Biochemist: An isoleucine on a strand of our target, a SnoaL-like domain-containing protein from Pseudomonadota, meets the starting binder with both its side chain and its backbone.

The target reads: MFRDRALESPMSNPAIAIPNLLYRYAQHIDAGEFTEAATLFQFGHIRLGPNQILTEPKDIEAMWRSMVRTYSDGTCRTRHLITNPIIELSEDESEASVSSSWTVIQQTESFPLAVVASGRYQDTVFLHQQRWWFREKAYLGIDLIGDMSADLVSRGAG

The starting minibinder, 78 residues long, reads: MRLRRKKLSPEEKERELEQFEEWQKNPLDRAEEYYEKVANSDDGSEEDIKAAKRIREVMEGFFENQYDEFEKYLDKNQ

A model of the two together, with the target as the first chain:
């Protein structure tokens, strides 16, 4: 049964739509879907530092392909846990800032489920053509690191 | 004796920095491998090679900044 009430609300509740944007980003990365993840930034950029900005989706995609290991099933064998989003919505509800934490857990054939690292994002998101997009995702810092001994030397980029 | 918060000794700080430095080698090595793979690939265009090289440089800068921020964090908790 088709009901058009939800589809007729193109500015669906920002309290739901904005966290969903963050979660779609995480799901795409975990699945190794880097092209899809990069599309979320087609009107914005990723900030890695004061002078380290990636604007073009193909460059953003290349960044993930260059540093995120993918396994034989095409995935990264990770879960990016996006937690504690604090959303500050603009008065006209067309933009928002979001601060959040990220934690990456991973399990591989030779590495038991463990926390790889945790850090902070600062995002600016905006409403455009009835969808929410990243204007900026800023990596604020990697605050916590996990045990790297099992993955670093014996199983590195080899 | 019960301490609410333990300050890091110089040895503990050095160990934490060494762990961070070792941790970051994995993504940095991956970026280098990717550049080498693209540069040596029959399918790699000049544009793809330029992008991979620029990304390697961006990631090097990112992790230099992250190391500095992590050291500041450790100093703050001493």
């Amino acid at each position: 049964m088709f009901r058009d009430r939800a589809l007729e609300s193109p500015m669906s509740n920002p309290a739901i739509a904005i966290p969903n944007l963050l979660y779609r980003y995480a799901q795409h990365i975990d699945a190794g879907e880097f092209t899809e993840a990069a599309t979320l930034f087609q009107f914005g950029h990723i900030r890695l530092g004061p002078n380290q900005i990636l604007t073009e989706p193909k460059d953003i995609e290349a960044m993930w392909r260059s540093m995120v290991r993918t396994y034989s099933d095409g995935t990264c064998r990770t879960r990016h846990l996006i937690t504690n989003p604090i959303i500050e919505l603009s008065e006209d509800e067309s933009e928002a800032s979001v601060s959040s934490s990220w934690t990456v857990i991973q399990q591989t054939e030779s590495f038991p489920l463990a926390v790889v690292a945790s850090g902070r994002y600062q995002d600016t998101v905006f409403l455009h053509q009835q969808r929410w997009w990243f204007r900026e995702k800023a990596y604020l810092g990697i605050d916590l690191i996990g045990d790297m001994s099992a993955d670093l030397v014996s199983r590195g980029a080899g | 004796m019960r301490l609410r918060r333990k300050k890091l000794s110089p040895e503990e700080k050095e160990r934490e920095l060494e762990q961070f430095e070792e941790w970051q080698k994995n993504p940095l090595d991956r970026a280098e491998e990717y550049y080498e793979k693209v540069a040596n690939s029959d399918d790699g265009s000049e544009e793809d090679i330029k992008a991979a090289k620029r990304i390697r440089e961006v990631m090097e800068g990112f992790f230099e900044n992250q190391y500095d921020e992590f050291e500041k964090y450790l100093d703050k908790n001493q």

Structural biologist: That is target I142. Two binder helices cover its strand region and a target helix carrying M63, S66 and M67. Every structure and binding effect we discuss is computed, not measured. Each mutant is built on the baseline, the best design so far.

Biochemist: Would swapping the baseline for the E22V, W23F, Q66H mutant improve our hit?

Structural biologist: No, it is a predicted setback. In the baseline, binder W23 rests against target A117, I142, I145 and M148, while E22 only grazes M148. W23 and Q66 also hydrogen-bond to the target backbone, at V116 and I142 respectively. The mutant has no reliable placement, and no single edit can be blamed.

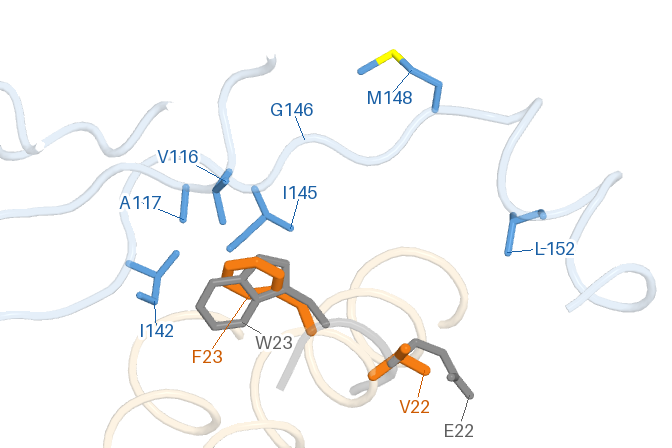
W23F and E22V near target V116, I142, I145 and M148, with old side chains gray, new ones orange and target residues blue. These views use one predicted model apiece and draw its polar contacts as dashes; the description keeps to bonds found in a majority of the models.

Biochemist: Do N26Y, R30E, E33D and Y34R disrupt association with the target?

Structural biologist: Yes, modelled association is disrupted, and the docking becomes uncertain. On binder helix 1, R30 lies against target M67 and R69, and Y34 against R65 and S66. Glutamate might suit target R69, but Y34R would replace an aromatic contact with a positive charge beside R65.

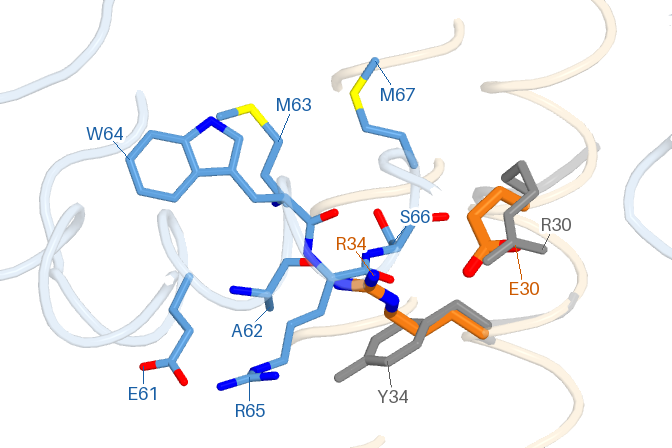
R30E and Y34R laid onto the earlier pose, near target R65, S66 and M67.

Biochemist: Briefly: R54Y and binding?

Structural biologist: No appreciable predicted effect, so the baseline stays. This helix 2 residue trades a salt bridge to target D59 for contact with target L54, and binder Y73 picks up target L144. The gains may offset the loss.

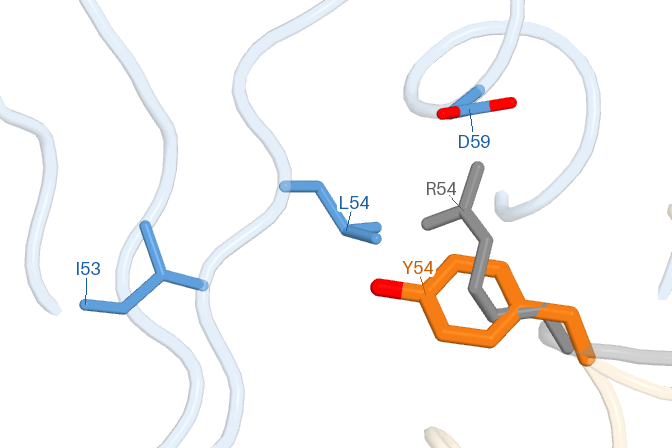
R54Y beside target I53, L54 and D59.

Biochemist: Would N26Y, Y34W and Q66E give us a better hit?

Structural biologist: No, a large setback is predicted, with no dependable binding geometry. Binder Q66 can donate a hydrogen bond to the target backbone at I142, whereas glutamate cannot and brings a charge. The bulkier rings at binder 26 and 34 could also contribute.

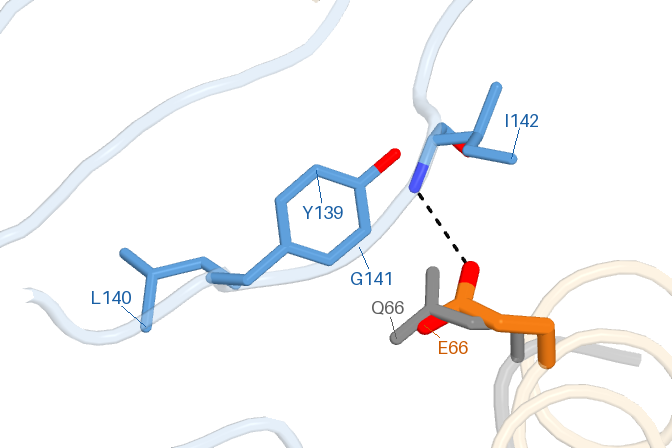
Q66E beside target Y139, L140, G141 and I142.

Biochemist: Does M59K disrupt association?

Structural biologist: Yes, severely, according to the prediction. Binder M59, on helix 2, nestles against target M63 and M67. Lysine would put a charge among those greasy methionines, which probably explains why the mutant finds no convincing fit.

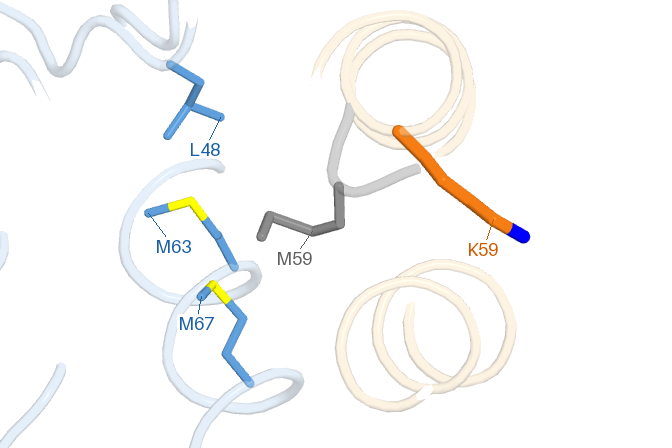
M59K near target L48, M63 and M67.

Biochemist: Briefly: E47D, F63L and Q66R, and binding?

Structural biologist: They greatly impair predicted binding and leave the complex unresolved. Binder E47 only brushes target K58, and F63 brushes target M67 and I142. Binder Q66 has more to lose against the strand, so I suspect the arginine, although it is not isolated.

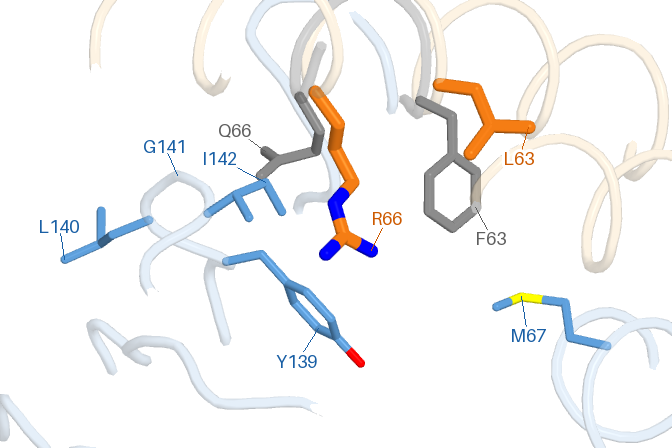
Q66R and F63L near target M67, Y139 and I142.

Biochemist: Would moving to Q24K, R54I, Q66R and F70Y improve our hit?

Structural biologist: No, expect a setback. Binder Q24 has no lasting contact and F70 only skims the target. R54I removes the charge that pairs with target D59, and Q66R replaces the amide bonded to target I142. The mutant's position is too uncertain to say what takes their place.

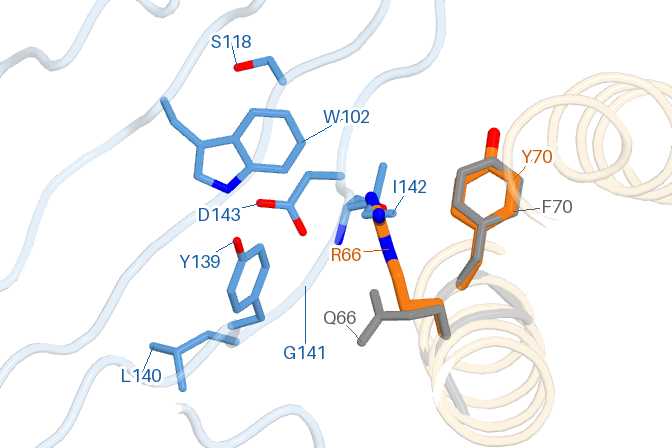
Q66R and F70Y laid onto the earlier pose, near target G141, I142 and D143.

Biochemist: Does R30G disrupt association?

Structural biologist: No, predicted association is promoted, and this becomes the baseline. Binder R30 leans on target M67 and R69, bringing positive charges together. Glycine gives up that packing and merely grazes target S66. In this setting, relief from repulsion may outweigh the lost contact.

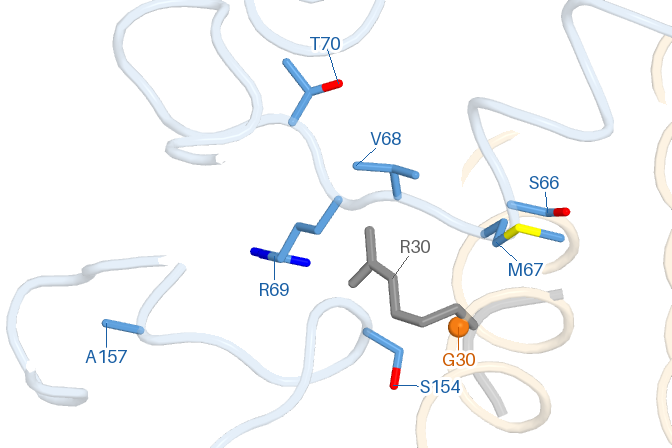
R30G near target S66, M67 and R69.

Biochemist: What do F20I, Y34L, I55F and F70Y do to binding?

Structural biologist: They sharply impair it in the model, with no trustworthy arrangement left. Binder I55 fits among target L54, D59, A62 and M63, where a ring may be too bulky. The binder also loses the F20 ring against target I142 and I145 and the Y34 ring against the target helix, so the cause is ambiguous.

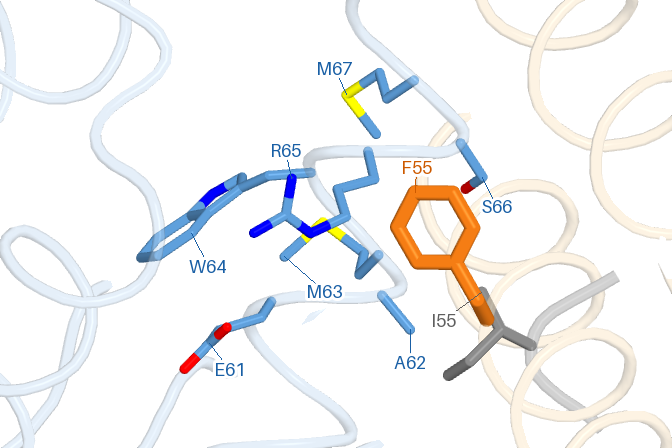
I55F laid onto the earlier pose, near target A62, M63 and S66.

Biochemist: Would the E22L, N26I, F70Y mutant improve on the baseline?

Structural biologist: No, it is a computed setback. Binder I26 settles against target L152, L22 just reaches it, and Y70 keeps the contact with target D143. Elsewhere, binder Q66 stops packing against target I142, and V58 exchanges a backbone hydrogen bond to target Q52 for packing. Those losses may outweigh the added hydrophobic contact.

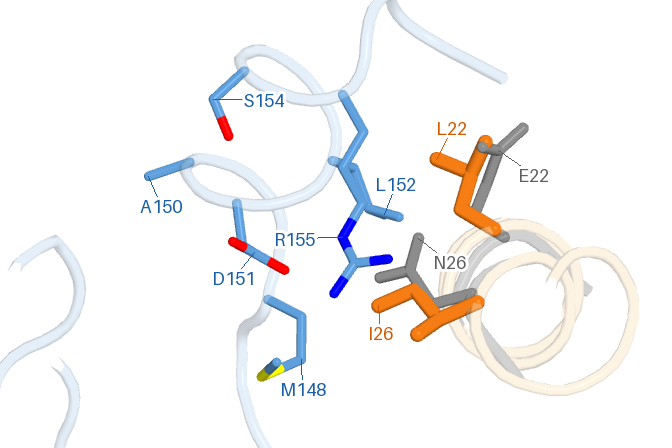
N26I and E22L near target M148, A150 and L152.

Biochemist: Do E22D, D29P, A31N and R54Y disrupt association?

Structural biologist: Yes, heavy disruption is predicted, and no clear docking emerges. Binder D29 and R54 form salt bridges with target R155 and D59, and neither replacement can. R54Y alone is about neutral on the starting design, which points toward the other edits or the combination. Proline could also distort helix 1.

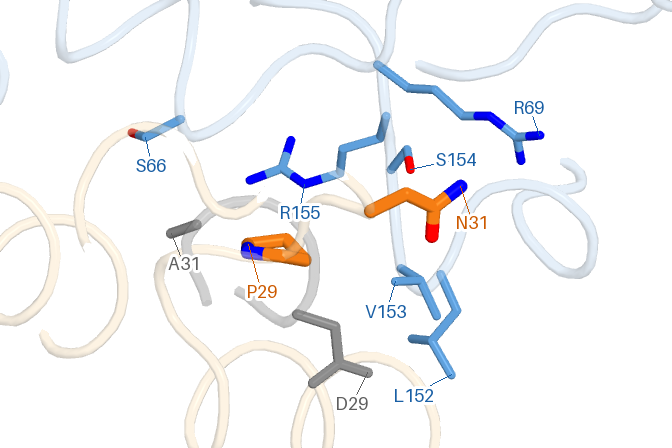
D29P and A31N near target S66, R69 and R155.

Biochemist: Briefly: E22Y, F63Y, F70L and Y73W?

Structural biologist: They impair modelled binding. Binder F70 and Y73 both rest on target D143, and neither replacement holds a contact. The binder shifts, gaining contacts with target Q52, while F20 leaves target I142 and I145 and W23 loses its bond to target V116. That looks like a poor exchange.

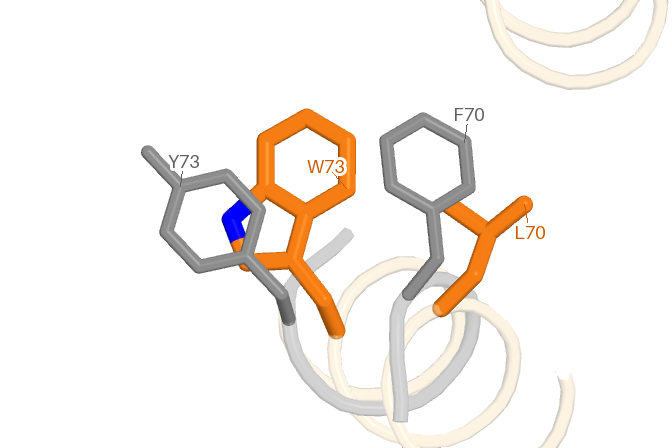
Y73W and F70L, with the old binder laid onto the new pose and no target residue close enough to draw.

Biochemist: Would Q66N by itself improve our hit?

Structural biologist: No, a setback is predicted. In this baseline, binder Q66 hydrogen-bonds to the target backbone at Y139 and I142. Asparagine, a methylene shorter, keeps I142 but misses Y139, and binder Y73 leaves target D143. Despite new packing elsewhere, glutamine's reach seems to suit this strand better.

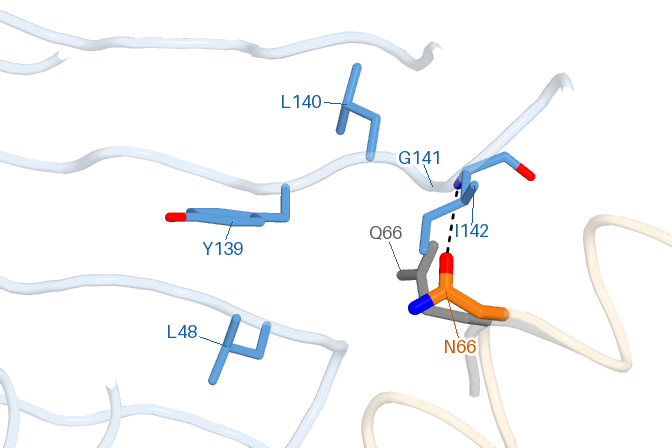
Q66N beside target Y139, G141 and I142.

Biochemist: Do Q19K, N26M, P27K and F63Y disrupt association?

Structural biologist: No, computed association is promoted, and all four edits enter the baseline. Binder K19 packs against target I145 and hydrogen-bonds to its backbone, and M26 lies on target L152. K27 bonds to the backbone of target M67 and forms a salt bridge with D151, while Y63 only brushes M67. The old residues all make glancing contacts, so longer helix 1 side chains plausibly help, even though binder W23 loses target V116 and A117. No edit can take sole credit.

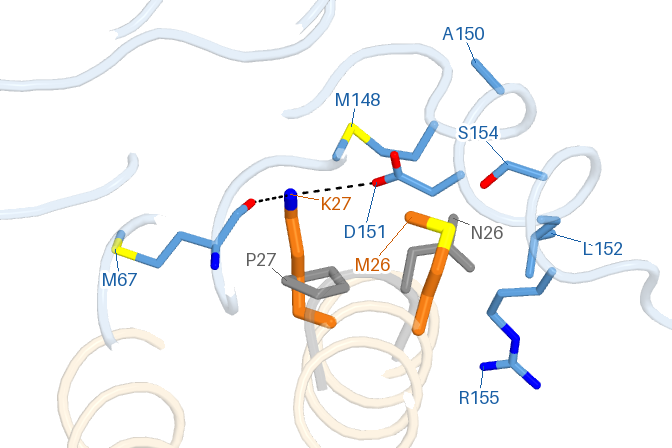
N26M and P27K near target M67, D151 and L152.

Biochemist: Briefly: W23F, G30R and M59L, and binding?

Structural biologist: They improve predicted binding and are carried forward. Binder F23 keeps target I142 and I145 and trades M148 for A117. L59 stays hydrophobic against target M67, trading M63 for S66. Binder A31 gains a backbone hydrogen bond with target S66 and Y63 reaches target I142, though Q66 loses its bond to target Y139.

Binder R30 is back beside target R69, so that like charge is tolerable here. The other edits may compensate, or arginine may support the helix better than glycine. W23F also appears in an earlier losing mutant, a reminder that a group's outcome is no verdict on each member.

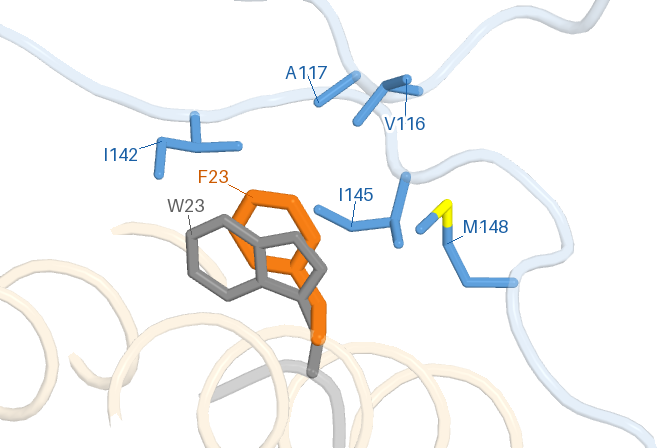
W23F among target A117, I142, I145 and M148.

Biochemist: Would swapping in K27R, E47D, R54A and Q66R improve our hit?

Structural biologist: No, it is a large predicted setback. Binder R27 keeps the bond to target M67, but D47 and A54 let go of target K58 and D59. R66 bonds to the backbone of target Y139 while abandoning G141 and I142. Binder F20, F23 and I55 each lose some packing too, suggesting that both helices loosen.

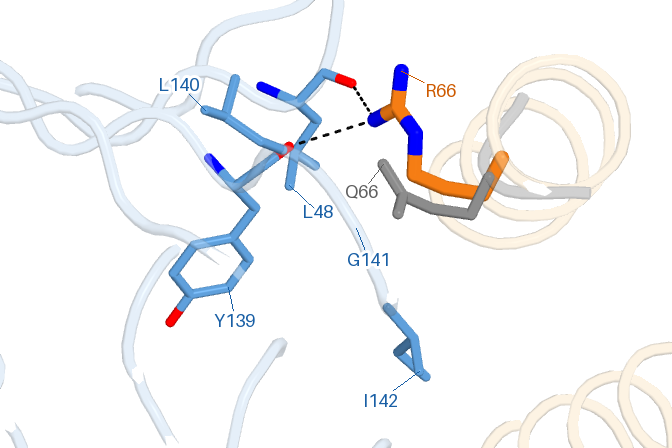
Q66R near target Y139, G141 and I142.

Biochemist: Does R15Y disrupt association?

Structural biologist: No, modelled association is essentially unaffected, and the baseline stays. Neither side chain at this helix 1 position keeps hold of the target, which probably explains the indifference.

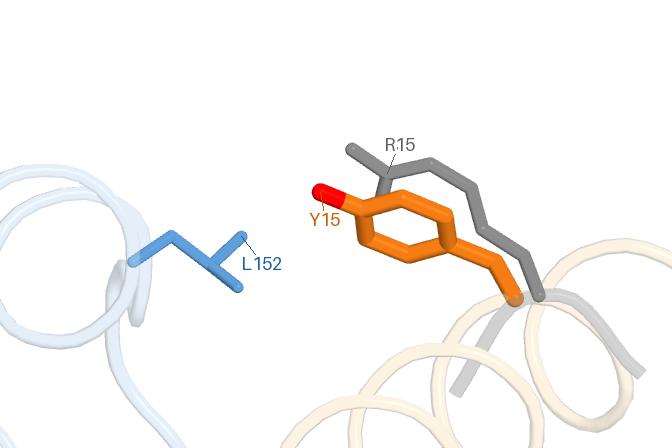
R15Y with target L152.

Biochemist: And A52W, I55K and Y73R: what happens to binding?

Structural biologist: It is predicted to suffer badly. Binder K55 only grazes target D59, giving up isoleucine's seat among L54, A62 and M63, and W52 finds no stable partner. Binder R54 also loses its salt bridge. R73 gains one with target D143 and bonds to the backbone of I142, but sits near the positive R120. Charge at hydrophobic position 55 is a likely cause, though not an isolated one.

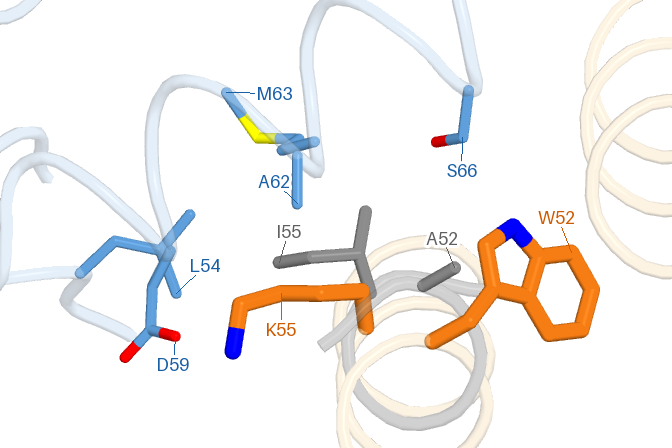
I55K and A52W near target L54, D59, A62 and M63.

Biochemist: Which design comes out best overall?

Structural biologist: The one carrying Q19K, W23F, N26M, P27K, M59L and F63Y, with arginine restored at 30. Its predicted binding is far better than the start's, and its interface is confidently modelled.

Its sequence is: MRLRRKKLSPEEKERELEKFEEFQKMKLDRAEEYYEKVANSDDGSEEDIKAAKRIREVLEGFYENQYDEFEKYLDKNQ

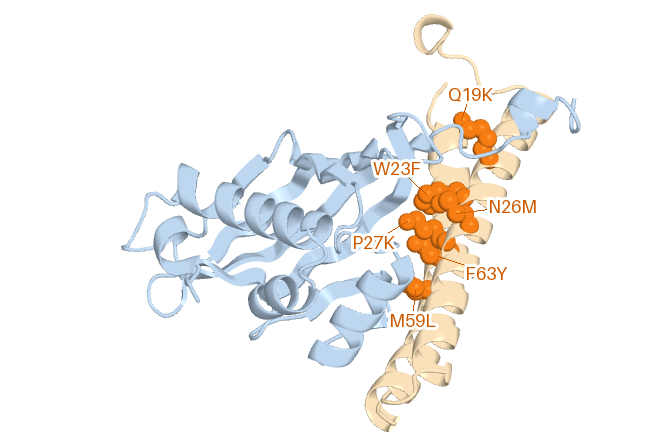
The final complex, with the target pale blue, the binder pale orange and side chains that differ from the start as orange spheres.

Biochemist: So what does this target want from a binder?

Structural biologist: The predictions favor hydrophobic cover over its strands and its helix. On the strand side, binder aromatics F20, F23 and Y63 gather around target I142, F62 meets target L48 and Y139, and F70 and Y73 rest on target D143. On the helix side, they favor isoleucine at binder 55 and a nonpolar residue such as leucine or methionine at 59, with Y34 against target R65 and S66.

They also favor side chains that reach the target backbone: glutamine at binder 66 and, with less direct evidence, lysines at 19 and 27. Charge pairs look more negotiable, since binder 54 can trade its salt bridge for packing and the cost of R30 seems to depend on its surroundings.

Above all, the predictions argue against putting lysine at 59 or shortening Q66. Mutants with several edits also caution against charge or bulk at 55, any other tested replacement at 66, and stripping aromatic rings from the interface.